# Side-chain changes in a nanobody against a DUF7210 domain-containing protein

The starting design was a 121-residue nanobody (VHH) modeled against a DUF7210 domain-containing protein from Bacillales, possibly a single domain of it. The structures were computed, and every effect on binding drawn from them is a prediction, not a measurement.

Target sequence: MLRAKHTIRHNNVEYKKGAILDGLKESEAERLVRLKSAEYVISPEEEMKKQRVAEDVKIIPPDEFEELRSALDELYNAEELKRVAKEVGVDLTGLTKKEPIIEAIIKQGKADLLLEDDSNE

Starting nanobody: QVQLQESGGGLVQAGGSLRLSCAASRSVFYFNPVNWYRQPPGMQRELVATINSRGGTNYADSVKGRFTISRDRARNTVYLQMNSLKPEDTGVYYCNALFNGRYLRGGKEYWGQGTQVTVSS

Co-folded model of the target and the binder:
Amino acid sequence: MLRAKHTIRHNNVEYKKGAILDGLKESEAERLVRLKSAEYVISPEEEMKKQRVAEDVKIIPPDEFEELRSALDELYNAEELKRVAKEVGVDLTGLTKKEPIIEAIIKQGKADLLLEDDSNE
Amino acid sequence: QVQLQESGGGLVQAGGSLRLSCAASRSVFYFNPVNWYRQPPGMQRELVATINSRGGTNYADSVKGRFTISRDRARNTVYLQMNSLKPEDTGVYYCNALFNGRYLRGGKEYWGQGTQVTVSS
Repeated sequence: MLRAKHTIRHNNVEYKKGAILDGLKESEAERLVRLKSAEYVISPEEEMKKQRVAEDVKIIPPDEFEELRSALDELYNAEELKRVAKEVGVDLTGLTKKEPIIEAIIKQGKADLLLEDDSNE
Repeated sequence: QVQLQESGGGLVQAGGSLRLSCAASRSVFYFNPVNWYRQPPGMQRELVATINSRGGTNYADSVKGRFTISRDRARNTVYLQMNSLKPEDTGVYYCNALFNGRYLRGGKEYWGQGTQVTVSS
């Protein structure tokens, strides 16, 4: 039994994000999971309380924005943030203070780039 | 600012076990690698174990099969389980977090204060 992580069209049926797919062959289920289009539902009660948008995930932290903000604040100073934000294409128009710049980086979807470790993949 | 604090050291007889903990004041899952070092009496610090951000581990030859490094991201804590301890494992054990991000020039390195491990014959 799978839950769609985004809109899926399978066997002429459209499944919206969060919809349940069941009755699939094992090979079809594995393909959808491998493609990150669906995820296995282990327990109906546990799965009913959670919603997946991205990759395979366990319990989602309650404050992901704050976790990203805290990490950027620790690792970078304001001057570094301005430089690196420009390198990754964040619009800093009108922003001079560290906190608003961090928020802009997160809201413009670039925090993961600044927090990514380049060592062992 | 990240603060690292080791605990779990002490006096143990040869053949015994200890579990060291390294607690971080902020999230450590953005630091890679997270390391345990030890400093035997009168000697230089030496690397004991490493865990990278993806959970990959590496060990010094002298501790392979006896020590296990692990991480609990929810508790911001890294562990070193030490089994079959020998007198030569005696020393001060330090936790170290190192971040070498693609966009952070020079990296960021953090050290704990150390915890004493003494293994008696």

Numbering runs sequentially along each chain rather than by an antibody scheme, and all changes were in the nanobody. Its CDR1 residue R26 formed salt bridges with target D73 and E74, while Y30 lay against target E67 and L68. In CDR3, F99, L104 and K108 gathered around target L75, and Y103 rested on target V84, V88 and L113. Framework V2 and CDR3 Y110 hydrogen-bonded to target E74.

## L98I

L98, in CDR3, had no lasting contact with the target. Isoleucine here was predicted to boost binding and was carried forward. I98 made no steady contact either, but the pose shifted: nanobody S25 and S27 gained hydrogen bonds to target E74, and Y110 lost its own. The branched side chain probably acted indirectly, through the shape of the loop.

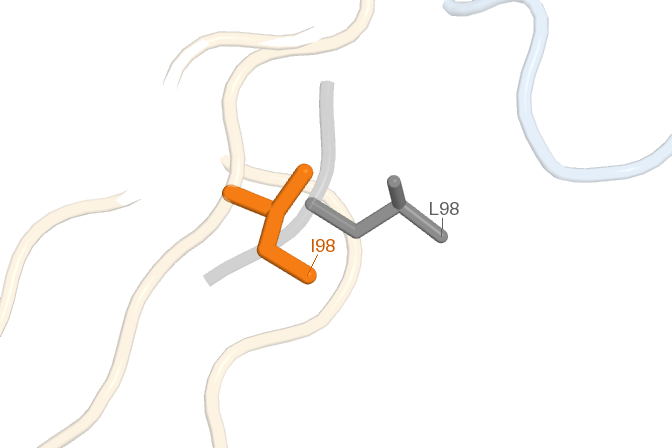
L98I, with no target residue near enough to draw; close-ups show old side chains in gray, new ones in orange and target residues in blue. Only one of the repeated predictions is pictured each time, with dashes for its possible hydrogen bonds; a bond that most other predictions lack is treated as absent in the text.

## Y30F and F99H

Y30 now lay against target A71, L75 and L115, and F99 against target L75 and Y76. The design was far inferior by the score and was dropped. It could not be placed reliably on the target. A polar histidine may suit this hydrophobic patch poorly, though the lost tyrosine hydroxyl could also matter.

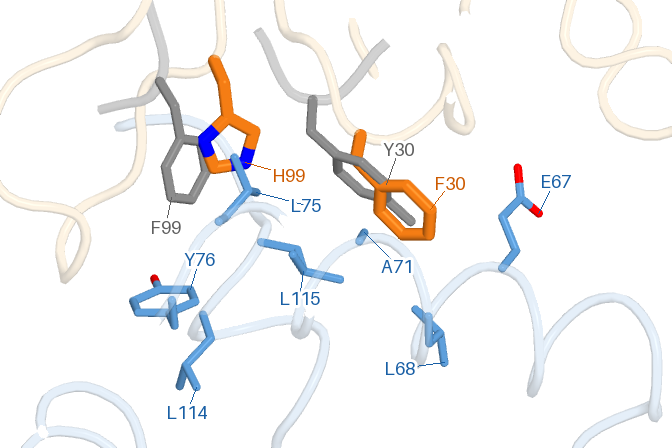
Y30F and F99H with target residues including A71, L75, Y76 and L115.

## S27G and N32R

In CDR1, S27 hydrogen-bonded to target E74 and touched L75, while N32 hydrogen-bonded to target D117. Predicted binding diminished, and neither change was kept. The binding mode became uncertain, perhaps because two short hydrogen-bonding side chains had been replaced at once.

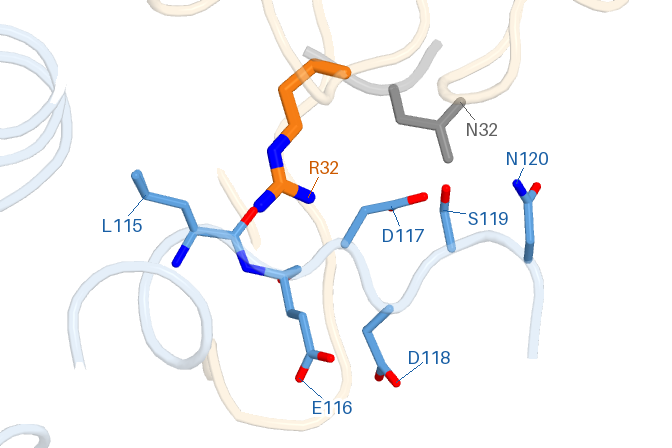
N32R, overlaid on the earlier pose, beside target L115 through N120.

## F31V and N100T

F31 touched target L75, and N100 formed a main-chain hydrogen bond with target D118. This pair proved inferior by the score and was set aside. No dependable pose emerged. Valine offers less hydrophobic surface, and threonine may favor a different backbone shape.

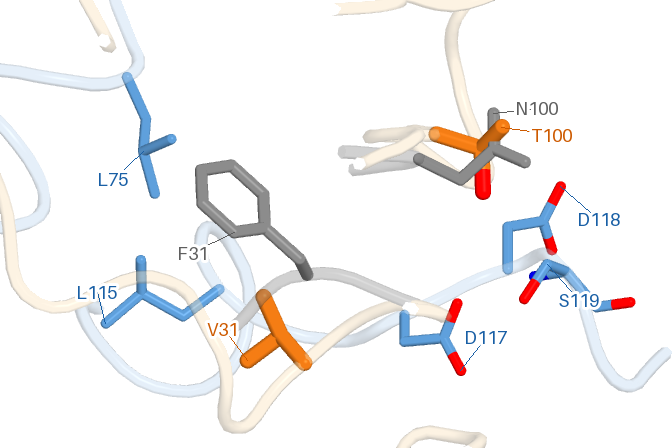
F31V and N100T, overlaid on the earlier pose, near target L75, L115 and D118.

## N100R

N100, with its main-chain bond to target D118, was next changed alone. Arginine was predicted to diminish binding sharply and was discarded. The complex was poorly defined, despite the acidic residues nearby. As with threonine, the loop may have needed asparagine's compact shape and backbone preferences.

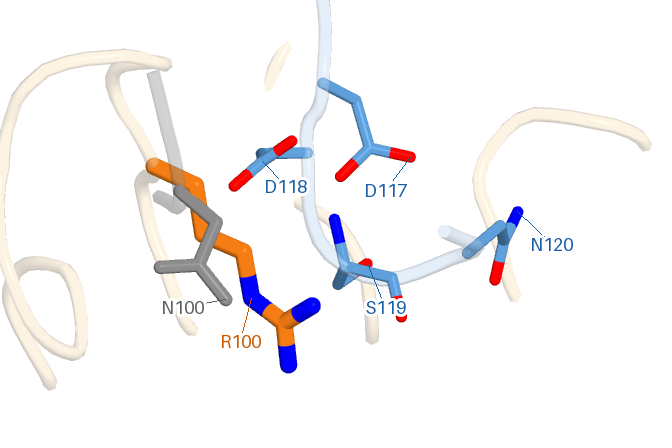
N100R, overlaid on the earlier pose, beside target D117 through N120.

## N32H and Y103L

N32 bonded to target D117, and Y103 covered target V84, V88 and L113. By the score, the result fell far below the best design so far, which stayed in place. With no trustworthy pose, the cause was unclear, but leucine may be too small to cover that patch.

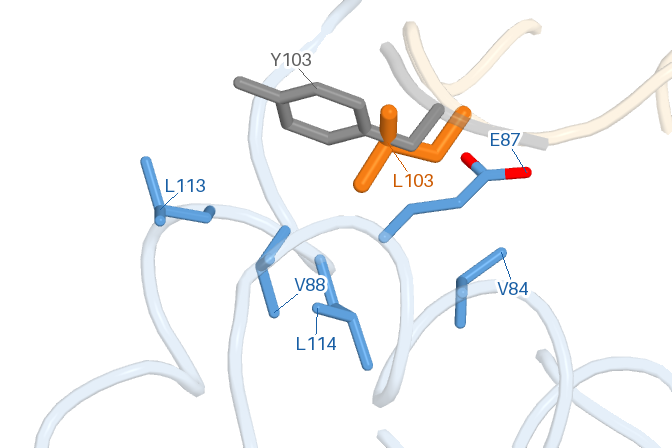
Y103L with target V84, V88, L113 and L114.

## R26I and R102S

R26 touched target S70 and made a backbone hydrogen bond to E74. R102 held target E116 through a main-chain bond and a salt bridge. Together the changes were predicted to boost binding greatly, and both were retained.

I26 settled against target A71, E74 and L75, and nanobody Y30 gained a hydrogen bond to target E67, although S27 lost its contacts. S102 kept the main-chain bond and added a bond to the backbone of target D117. Hydrophobic contact along the helix plausibly helped, but neither change was tested alone.

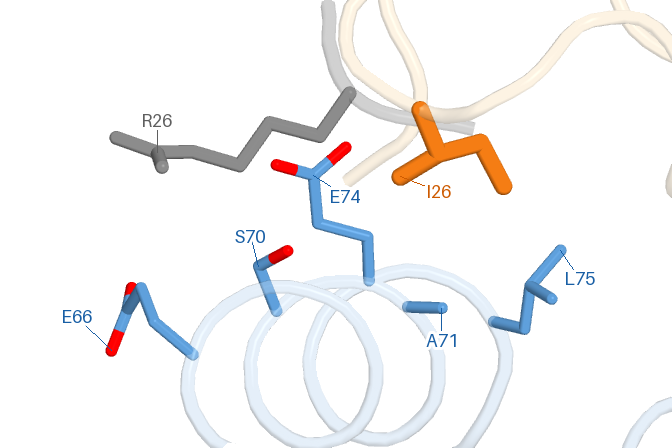
R26I with target S70, A71, E74 and L75.

## G101D and Y103M

G101 only grazed target E116 and D118, while Y103 lay across target V84, V88, L113 and L114. The design was inferior by the score and was not pursued. D101 hydrogen-bonded to target Y76, but M103 missed L113, and nanobody N100 and S102 lost their bonds to the target backbone. Replacing the flexible glycine may have pulled the loop out of register.

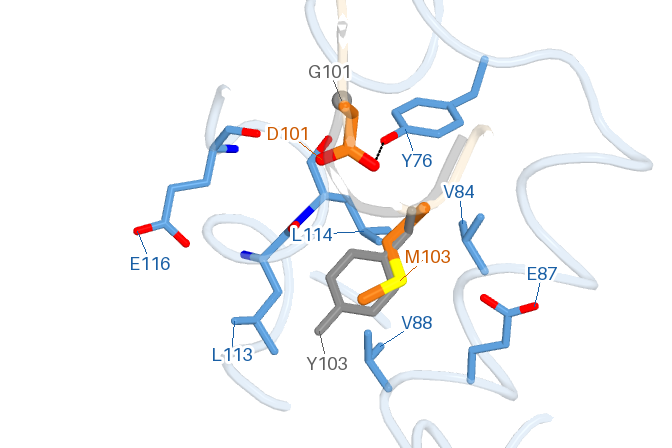
G101D and Y103M with target residues including Y76, V84, V88 and L113.

## S53R and F99M

S53, in CDR2, sat at the edge of target D117 and S119, and F99 contacted target L75, Y76 and L115. Predicted binding diminished steeply, so both changes were abandoned. The nanobody found no convincing placement. Methionine may be a poor substitute for a flat ring, or arginine too bulky at 53.

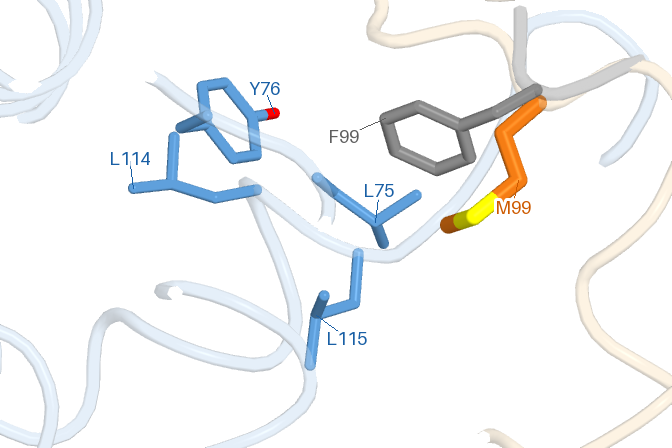
F99M, overlaid on the earlier pose, with target L75, Y76, L114 and L115.

## S102R and R105P

S102 bonded to the backbone of target E116 and D117, while R105 pressed against the like-charged target R83. Superior by the score, this became the best design so far. The restored R102 kept the main-chain bond, regained the E116 salt bridge and hydrogen-bonded to target N120. P105 scarcely reached R83. Added attraction and relieved repulsion may both have contributed.

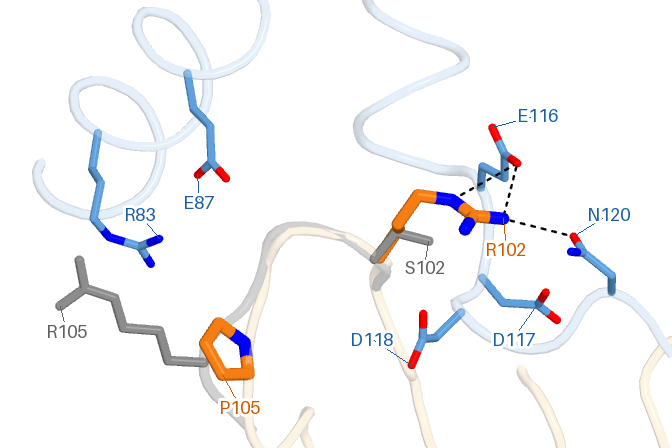
S102R and R105P with target residues including R83, E116 and N120.

## Y103F and Y110W

Y103 lay on target V84, E87, V88 and L113, and Y110 on target L75. Predicted binding was essentially unchanged, and the tyrosines stayed. F103 kept the hydrophobic contacts but not the one with E87, and W110 still met L75. Aromatic character seemed to matter more than the hydroxyls.

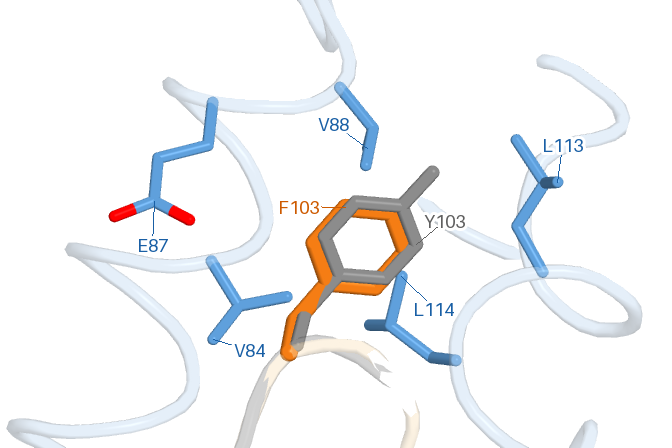
Y103F with target V84, E87, V88 and L113.

## S27L and G101K

S27 only brushed target E67, as G101 did target E116 and D118. The score marked this design as far inferior, and it was dropped. Its pose was unresolved. Sparse contacts evidently did not guarantee room for larger side chains.

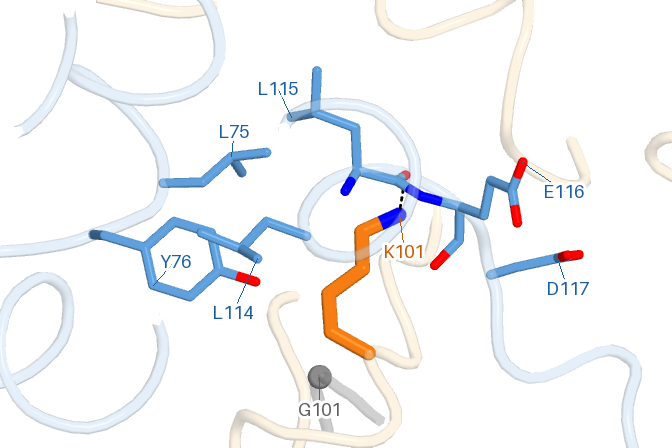
G101K with target residues including Y76, L115, E116 and D117.

## G101R and R102Y

G101 again had only glancing contacts, whereas R102 bonded to target E116 and N120. These changes were predicted to diminish binding and were not kept. R101 hydrogen-bonded to the backbone of target L115 and E116, but Y102 made no lasting contact, and nanobody N100 lost its bond to target D118. The new bonds apparently did not repay those lost.

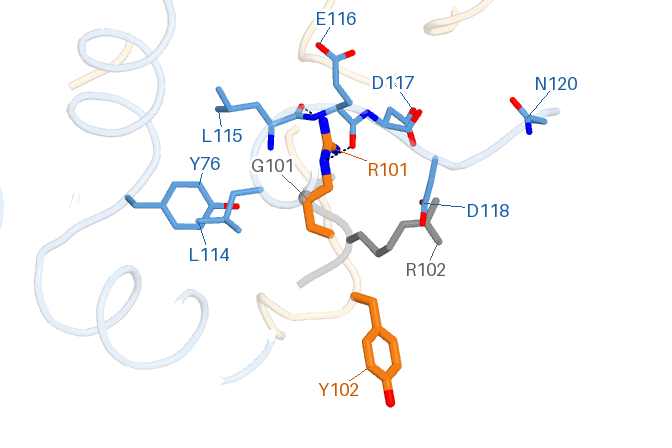
G101R and R102Y with target residues including L115, E116, D118 and N120.

## I26R and F31I

I26 rested on target A71, E74 and L75, which F31 only just reached. The pair was far inferior by the score and was discarded. R26 formed a salt bridge with target E66 but sat near the like-charged R69. I31 made no steady contact, and nanobody V2 lost target E74 and L75. This supported a hydrophobic residue at 26, though F31I may have shared the cost.

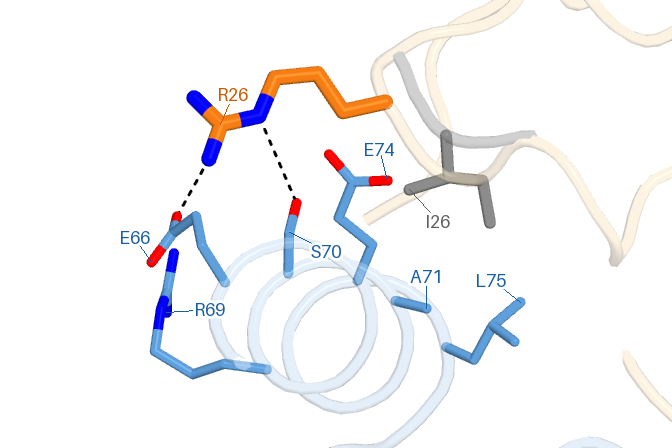
I26R with target residues including E66, R69, A71 and L75.

## V28I

V28, in CDR1, had no persistent target contact. The design was about level by the score, and valine remained. I28 also stayed clear of the target, so its extra carbon probably had little to act on.

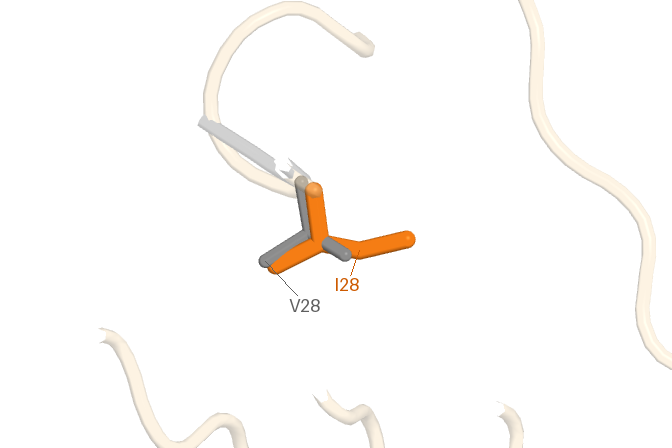
V28I, with no target residue near enough to draw.

## F99S and K108L

F99 contacted target L75, Y76 and L115. K108 formed a salt bridge with target E80 and bonded to the backbone of L75. A large drop in predicted binding followed, and neither change was kept. No reliable complex emerged, plausibly because an aromatic anchor and a charge pair were removed together.

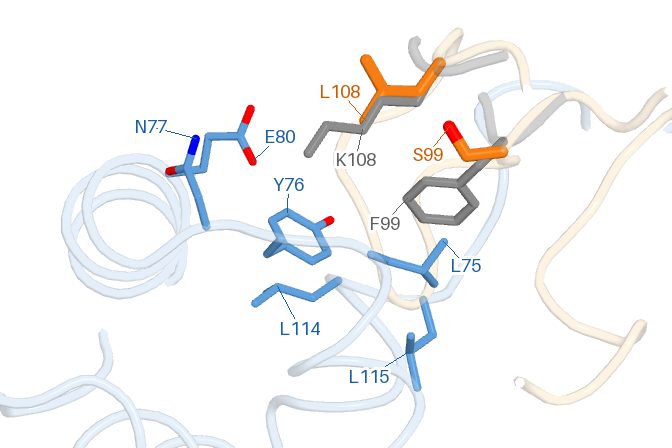
F99S and K108L, overlaid on the earlier pose, with target residues including L75, Y76, E80 and L115.

## The final design and what the target wants

The best design overall carried R26I, L98I and R105P, with position 102 back at arginine. It was far superior to the start by the score, and its interface was predicted with moderate confidence.

Final nanobody: QVQLQESGGGLVQAGGSLRLSCAASISVFYFNPVNWYRQPPGMQRELVATINSRGGTNYADSVKGRFTISRDRARNTVYLQMNSLKPEDTGVYYCNAIFNGRYLPGGKEYWGQGTQVTVSS

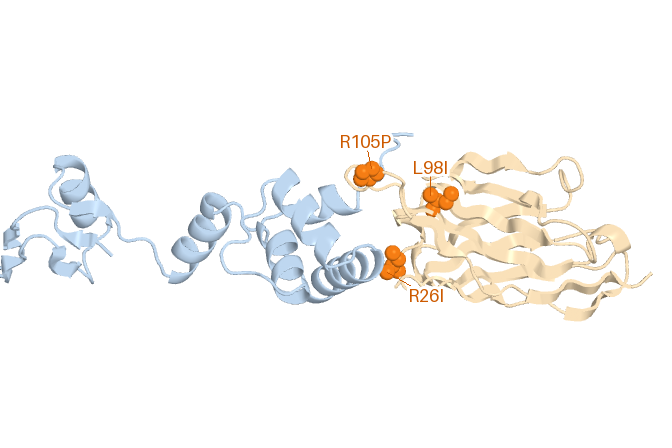
The final complex, with the target in pale blue, the nanobody in pale orange and the changed side chains as orange spheres.

The predictions favored hydrophobic cover around target L75, supplied by nanobody I26, F99 and Y110, and an aromatic ring at 103 over target V84, V88 and L113. Around these, they favored nanobody R102 paired with target E116, K108 with target E80, and the short polar N32 and S53 beside target D117. Nanobody N100 and G101 appeared to support main-chain bonding to the target's acidic tail, while I98 helped without steady contact.

The predictions argued against replacing F99, N100 or G101, removing the ring at 103, or placing positive charge beside target R83. Adding arginine or lysine merely because the target was acidic did not reliably help. Most changes were tested in pairs, so only the benefit of L98I, the cost of N100R and the neutrality of V28I were established individually in the models.